User: The target is divalent-cation tolerance protein CutA from Magnetococcales: MAMILIWSTLPKEEMALQLGQQLVEEQLVACAHLLPAGRSVYRWQGALQQEVEWTLLLKTRESLYSQVERRLRELHPYEVPEIMATAVVQVWQGYLDWVQASAPEQSMENA

The starting nanobody, numbered sequentially like the target, is: QVQLQESGGGLVQPGGSLRLSCAASGTIISRDALGWYRQAPGKERELVASIGRGDGTIYAESVEGRFTISRDNVKNTLYLQMNSLKPEDTAMYYCRDFQRDSWGQGTQVTVSS

Computed backbone of the complex, before any changes:
């Protein structure tokens, strides 16, 4: 596996955008794509909750997952933030080359 | 009852510095995600800097390298050090506690024209 998508959900649009920009600037991810606002429904402390949230979709190499996770935990406002990865099982080589150039392994040691 | 109180605003010349403080009472903010917002006349309130629960910091591009957010857990206070101030930084500055969704009343920063 060479490429992954990392998913995280944030409570404010401007925070999600700034967080995504920070990760791109640190070269931990090649792209931070913010999805339109959605509605999350979940149970917490025995009660159904419904919140407006923004999903941040991060595109990066598999080897950077731990560094991205650590950075998200440092920056994220939630106590138990959603941070999870899905494997990219196939990708066009040209796009993969771009992702790897944009999120090189050397930059993760400097983050 | 969480109360956030900003202080440290004022009139300063371009290129000058100010340090804003946000003192919290009625709660402990040491493990909260916190932020500074600003609102200039006729503009929307914008997030200037934030500090996450794990102490990671994020800055708006317009202030990166000039502003530093920090907190002092002993004093239960959030700070914003503002250096190299520009007329564009003139605004009312607010602190926010994201966990409690609470705001301070604001402190005015004016950088002379």
């Amino acid at each position: 596996m060479a490429m992954i998508l990392i998913w995280s959900t944030l409570p404010k649009e401007e925070m999600a955008l700034q967080l995504g920009q920070q990760l791109v600037e640190e070269q931990l991810v090649a792209c931070a794509h913010l999805l339109p606002a959605g509605r999350s429904v979940y149970r917490w402390q025995g009660a159904l909750q419904q919140e407006v949230e923004w999903t941040l979709l991060l595109k990066t190499r598999e080897s950077l997952y731990s560094q991205v996770e650590r950075r998200l935990r440092e920056l994220h406002p939630y106590e138990v933030p959603e941070i999870m990865a899905t494997a990219v099982v196939q990708v066009w080589q040209g796009y993969l080359d771009w992702v790897q150039a944009s999120a090189p392994e050397q930059s993760m040691e400097n983050a | 009852q969480v109360q956030l109180q900003e202080s440290g605003g004022g009139l300063v010349q371009p290129g000058g510095s100010l340090r804003l403080s946000c003192a919290a009472s009625g709660t402990i903010i040491s493990r909260d995600a916190l932020g500074w917002y600003r609102q200039a006349p006729g503009k929307e309130r914008e997030l200037v800097a934030s500090i996450g629960r794990g102490d990671g910091t994020i800055y708006a591009e317009s202030v990166e390298g000039r502003f530093t957010i920090s907190r002092d857990n002993v004093k239960n206070t959030l700070y914003l050090q503002m250096n190299s101030l520009k007329p564009e930084d003139t605004a009312m500055y607010y602190c926010r506690d994201f966990q409690r969704d609470s705001w301070g009343q604001g402190t005015q920063v004016t950088v002379s024209s």

All structures here are computed, so every effect on binding is a prediction rather than a measurement.

Do the binder mutations aspartate 32 to asparagine and arginine 53 to serine compromise predicted binding? Asp32 has no steady contact, while Arg53, in CDR2, rests against target Pro77, Tyr78 and Glu79.

Reply: Yes, severely. No reliable complex emerges, and this pairing alone cannot show which mutation is responsible.

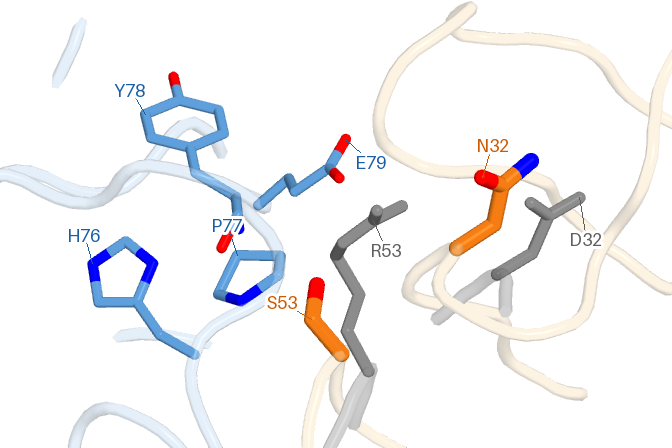
Aspartate 32 to asparagine and arginine 53 to serine near target His76 to Glu79, with old side chains gray, new ones orange and the target blue. Throughout, dashed lines are the polar contacts of just the one model drawn; the discussion ignores those that don't recur across predictions.

User: Does arginine 53 to serine alone, beside that same target loop, push predicted affinity up or down?

Reply: Far down, again without a dependable pose. The starting design may rely on arginine's long side chain lying along the loop.

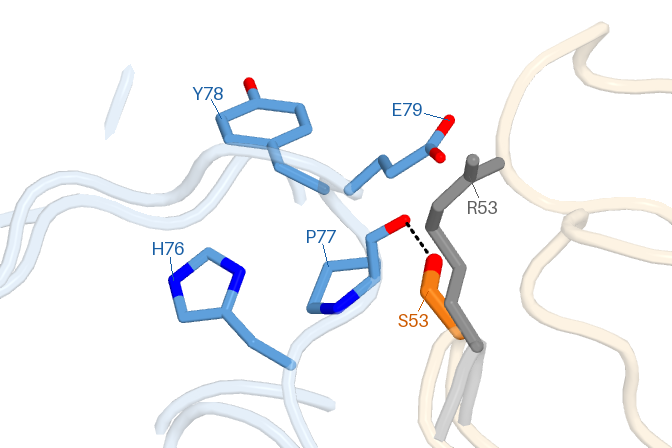
Arginine 53 to serine beside target Pro77, Tyr78 and Glu79.

User: Binder Gly56 hydrogen-bonds to target Glu74, backbone to backbone, and binder Arg96 touches the like-charged target Lys12. With glycine 56 to phenylalanine and arginine 96 to asparagine, is the binder expected to hold on as well?

Reply: No, far less well, and its placement becomes uncertain. Phenylalanine may distort CDR2, or Arg96 may help despite its charge.

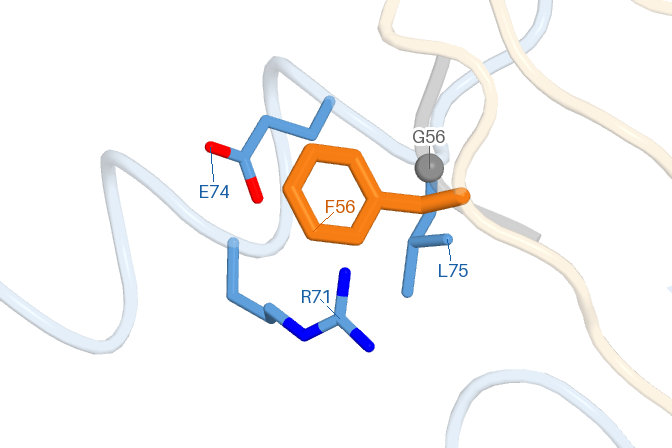
Glycine 56 to phenylalanine near target Arg71, Glu74 and Leu75.

User: Are glycine 52 to asparagine and glycine 54 to asparagine predicted to make the binder stickier? Both glycines graze the target stretch from Arg73 to His76.

Reply: No, much less sticky, with no convincing pose. CDR2 probably needs at least one of these glycines to approach closely.

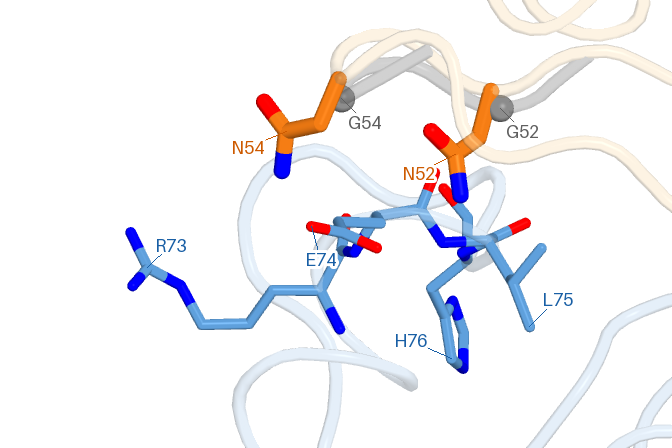
Glycines 52 and 54 to asparagine, overlaid on the earlier pose near target Arg73 to His76.

User: Identify the predicted impact of alanine 33 to glycine with glutamine 99 to asparagine. Binder Ala33 leans on target Pro77, and binder Gln99 hydrogen-bonds to that proline's backbone.

Reply: Predicted binding strength increases, making this variant the incumbent. Gly33 only brushes the proline, while Asn99 keeps the bond. Binder Ser50, Ile58 and Phe98 gain contacts with target Gln18, Gln22 and Lys12, respectively. Shorter side chains may let the binder settle better, though neither mutation can be credited alone.

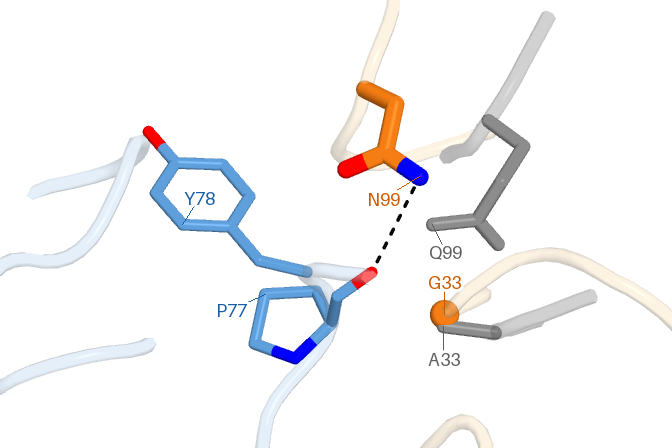
Alanine 33 to glycine and glutamine 99 to asparagine near target Pro77 and Tyr78.

User: Binder Ser50 now hydrogen-bonds to target Gln18. Does serine 50 to tyrosine compromise modelled binding relative to the incumbent?

Reply: Yes, it does. Tyrosine reaches target Met15 and Leu75, bonding to the latter's backbone, but the Gln18 bond disappears and binder Leu47 and Ile58 lose some packing. The ring probably crowds its neighbours.

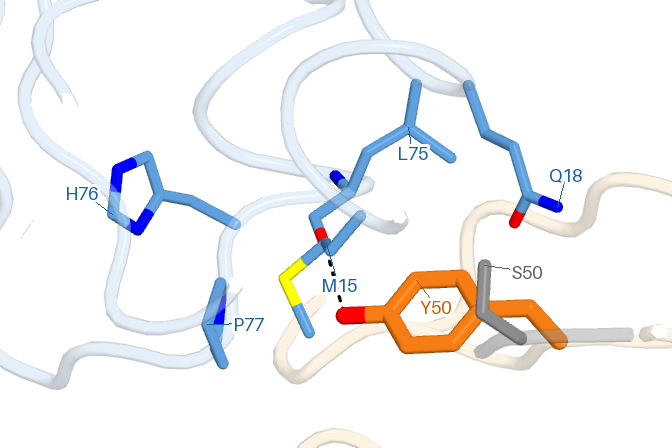
Serine 50 to tyrosine among target Met15, Gln18 and Leu75.

User: Which way do glycine 56 to serine and isoleucine 58 to valine push computed affinity? The glycine bonds to target Glu74's backbone, and the isoleucine nestles against target Gln18, Leu19, Gln22 and Leu75.

Reply: Sharply down, leaving no trustworthy pose. Serine may disfavor the backbone shape glycine allows, or valine may underfill the patch.

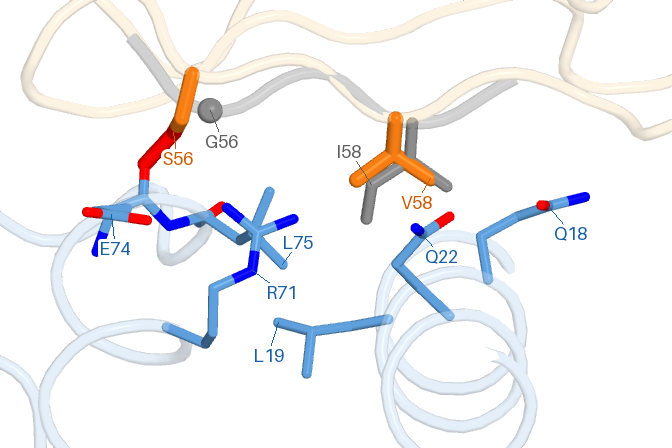
Glycine 56 to serine and isoleucine 58 to valine near target Leu19, Glu74 and Leu75.

User: Binder Phe98, in CDR3, lies against target Met15 and Pro77, and its backbone bonds to target Lys12. Is the phenylalanine 98 to serine variant predicted to hold on as well?

Reply: No, much less well. No clear binding arrangement remains, probably because a small polar group cannot replace the ring on that hydrophobic surface.

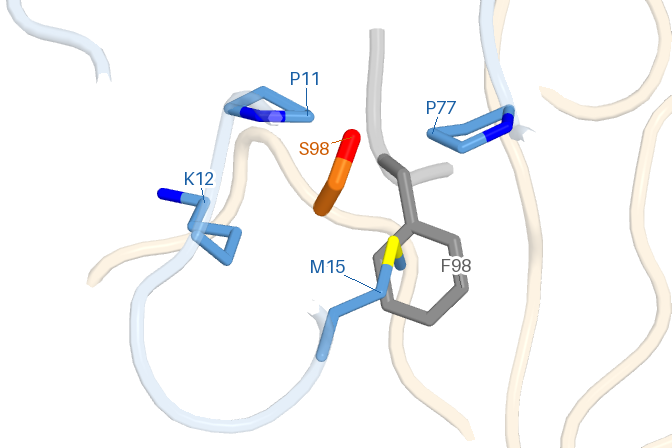
Phenylalanine 98 to serine near target Lys12, Met15 and Pro77.

User: Are glycine 33 to arginine and asparagine 99 to arginine expected to make the binder stickier? The glycine skims target Pro77, and the asparagine bonds to its backbone.

Reply: No, far less sticky, and the pose is unresolved. Two long, positive side chains may be too much to fit around the proline.

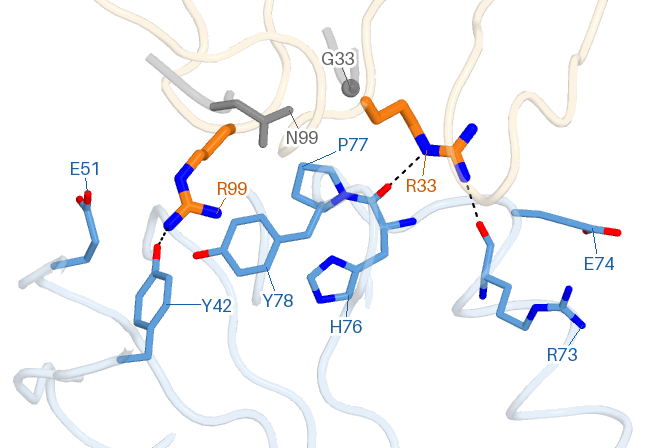
Glycine 33 and asparagine 99 to arginine near target His76, Pro77 and Tyr78.

User: What is the computed impact of aspartate 32 to asparagine alone? This CDR1 residue has no lasting target contact.

Reply: Computed binding strength increases, and this becomes the incumbent. Asn32 has no steady contact either, although binder Asn99 now meets target Tyr78. The effect seems indirect, and the contacts do not fully explain it.

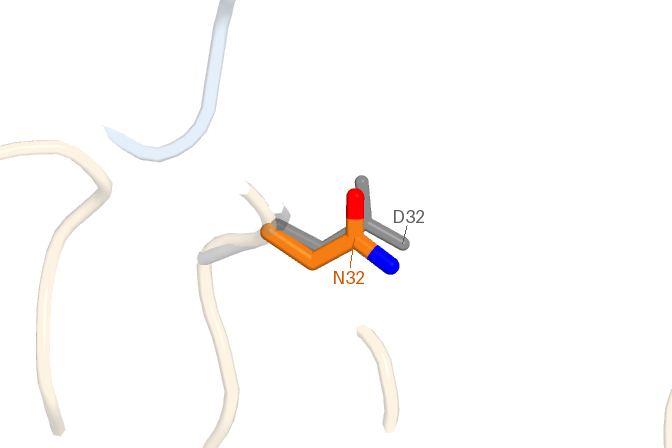
Aspartate 32 to asparagine, with no target residue close enough to draw.

User: Binder Gly54 now shares a backbone hydrogen bond with target Glu74. Does glycine 54 to lysine compromise predicted binding?

Reply: Yes. That bond goes, and lysine sits near target Arg73, where the positive charges likely repel. Binder Asn99 also trades its packing on target Tyr78 for a bond to Pro77's backbone.

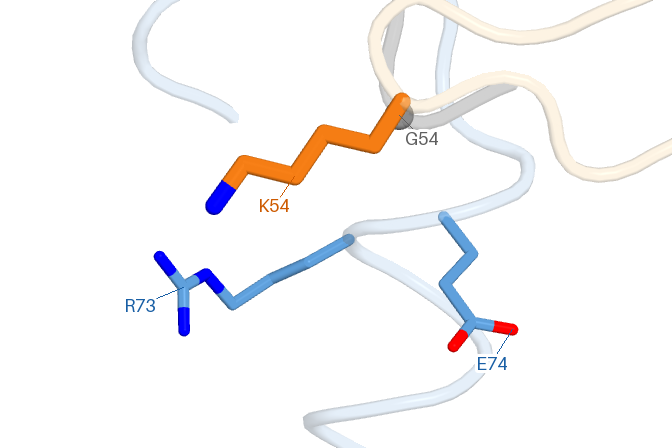
Glycine 54 to lysine beside target Arg73 and Glu74.

User: Does serine 50 to lysine, replacing the hydrogen-bond partner of target Gln18, move predicted affinity up or down?

Reply: Steeply down, with no credible pose. Together with the tyrosine result, this suggests the position has little spare room.

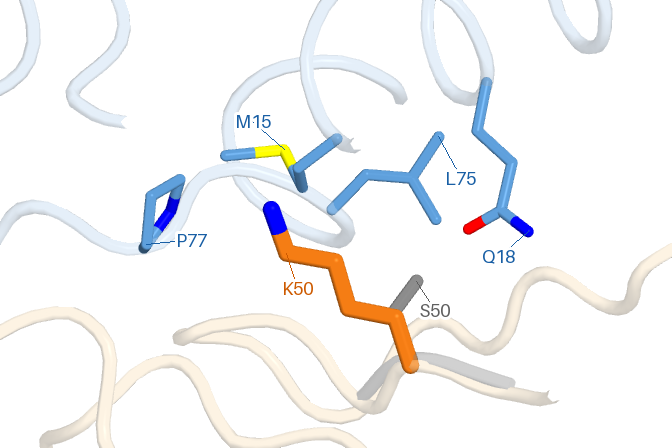
Serine 50 to lysine, overlaid on the earlier pose near target Met15, Gln18 and Leu75.

User: Binder Arg100 bonds through its backbone to target Lys12. Is the arginine 100 to lysine variant expected to hold on as well?

Reply: Yes, about as well, so the incumbent stays. Lysine keeps both the backbone bond and the charge, which probably explains the tie.

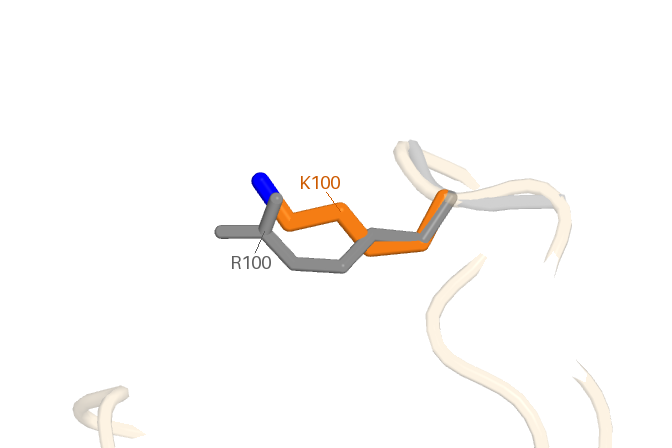
Arginine 100 to lysine, with no target residue near enough to draw.

User: Is isoleucine 58 to alanine predicted to make the binder stickier? The isoleucine spans target Gln18, Leu19, Gln22 and Leu75.

Reply: No, far less sticky. Alanine still touches the glutamines but loses both leucines, suggesting that hydrophobic reach matters here. Binder Glu64 also ends up near the like-charged target Glu25.

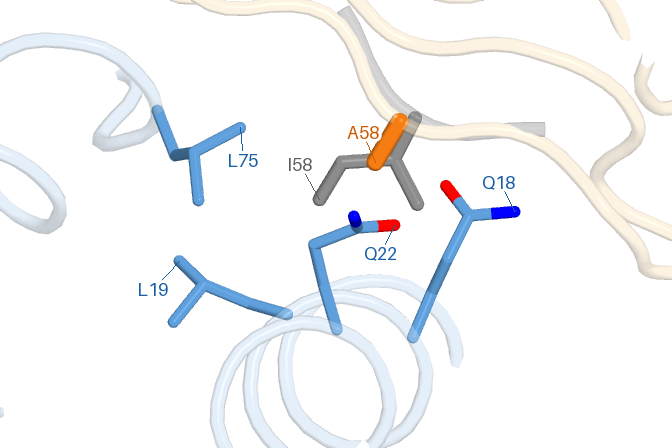
Isoleucine 58 to alanine against target Gln18, Leu19, Gln22 and Leu75.

User: Identify the predicted impact of arginine 53 to serine in the current incumbent. The arginine lies along target Pro77, Tyr78 and Glu79 and shares a backbone bond with target His76.

Reply: Predicted binding strength increases, giving a new incumbent. Serine keeps that bond and adds hydrogen bonds to the backbones of target His76 and Tyr78, while binder Arg31 reaches target Glu79. The same mutation is very damaging in the starting design, so the changes at binder positions 32, 33 and 99 may position serine to bond.

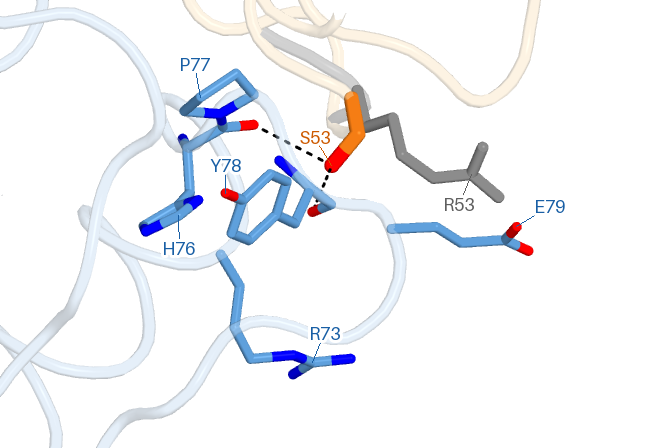
Arginine 53 to serine near target His76, Tyr78 and Glu79.

User: Do serine 53 to tyrosine and aspartate 101 to glutamine compromise modelled binding? The serine makes those bonds to target His76 and Tyr78, and the aspartate forms a salt bridge with target Lys12.

Reply: Yes, greatly. Tyrosine keeps the backbone-to-backbone bond and touches target Tyr78 and Glu79, but loses serine's added bonds, while glutamine hardly reaches Lys12. Binder Arg31, Ser50 and Asn99 also lose contacts. Either the added bulk or the missing charge could be responsible.

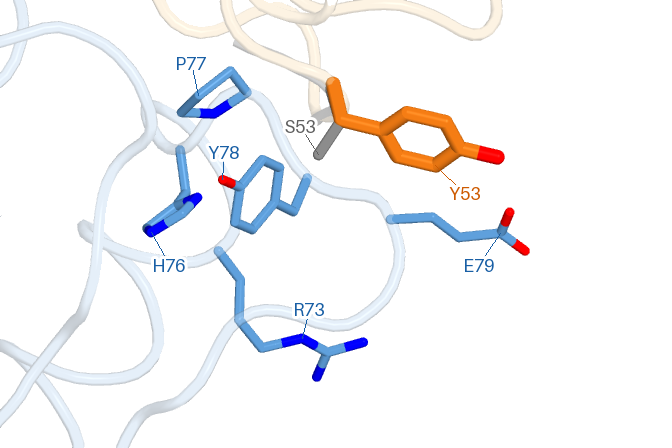
Serine 53 to tyrosine near target His76, Tyr78 and Glu79.

User: Which design is best overall, and what does this target want?

Reply: The best carries aspartate 32 to asparagine, alanine 33 to glycine, arginine 53 to serine and glutamine 99 to asparagine, and is predicted to bind far better than the start: QVQLQESGGGLVQPGGSLRLSCAASGTIISRNGLGWYRQAPGKERELVASIGSGDGTIYAESVEGRFTISRDNVKNTLYLQMNSLKPEDTAMYYCRDFNRDSWGQGTQVTVSS

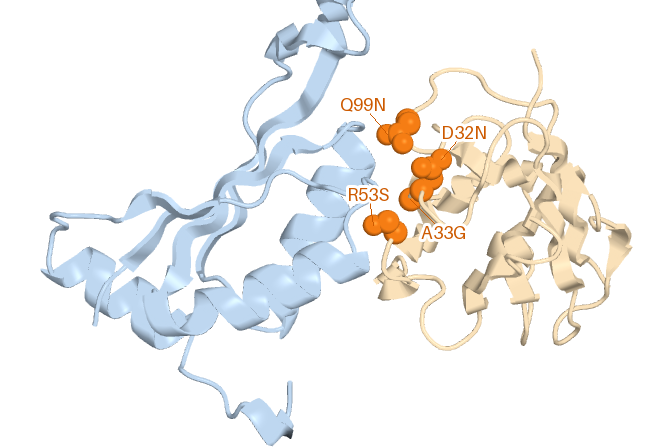
The final complex, with the target pale blue, the binder pale orange and the changed side chains as orange spheres.

The predictions favor substantial hydrophobic side chains at two binder positions: Ile58 against target Leu19 and Leu75, and Phe98 against target Met15 and Pro77. Framework Tyr37 and Leu47 add contacts around target Glu14, and a small, polar Ser50 suits target Gln18.

Along target Glu74 to Tyr78, they favor small binder residues that bond to backbone: Gly33, Gly54, Gly56 and, given the other mutations, Ser53. Binder Asn99 rests on target Tyr78, and Asn32 seems to help indirectly. Binder Arg31, Arg96 and Asp101 form salt bridges with target Glu79, Glu14 and Lys12, respectively, though no variant isolates their value.

The predictions argue against shrinking the hydrophobic anchors, enlarging binder position 50 or the CDR2 glycines, and placing positive charge beside target Arg73. They also favor retrying a rejected mutation once its surroundings change.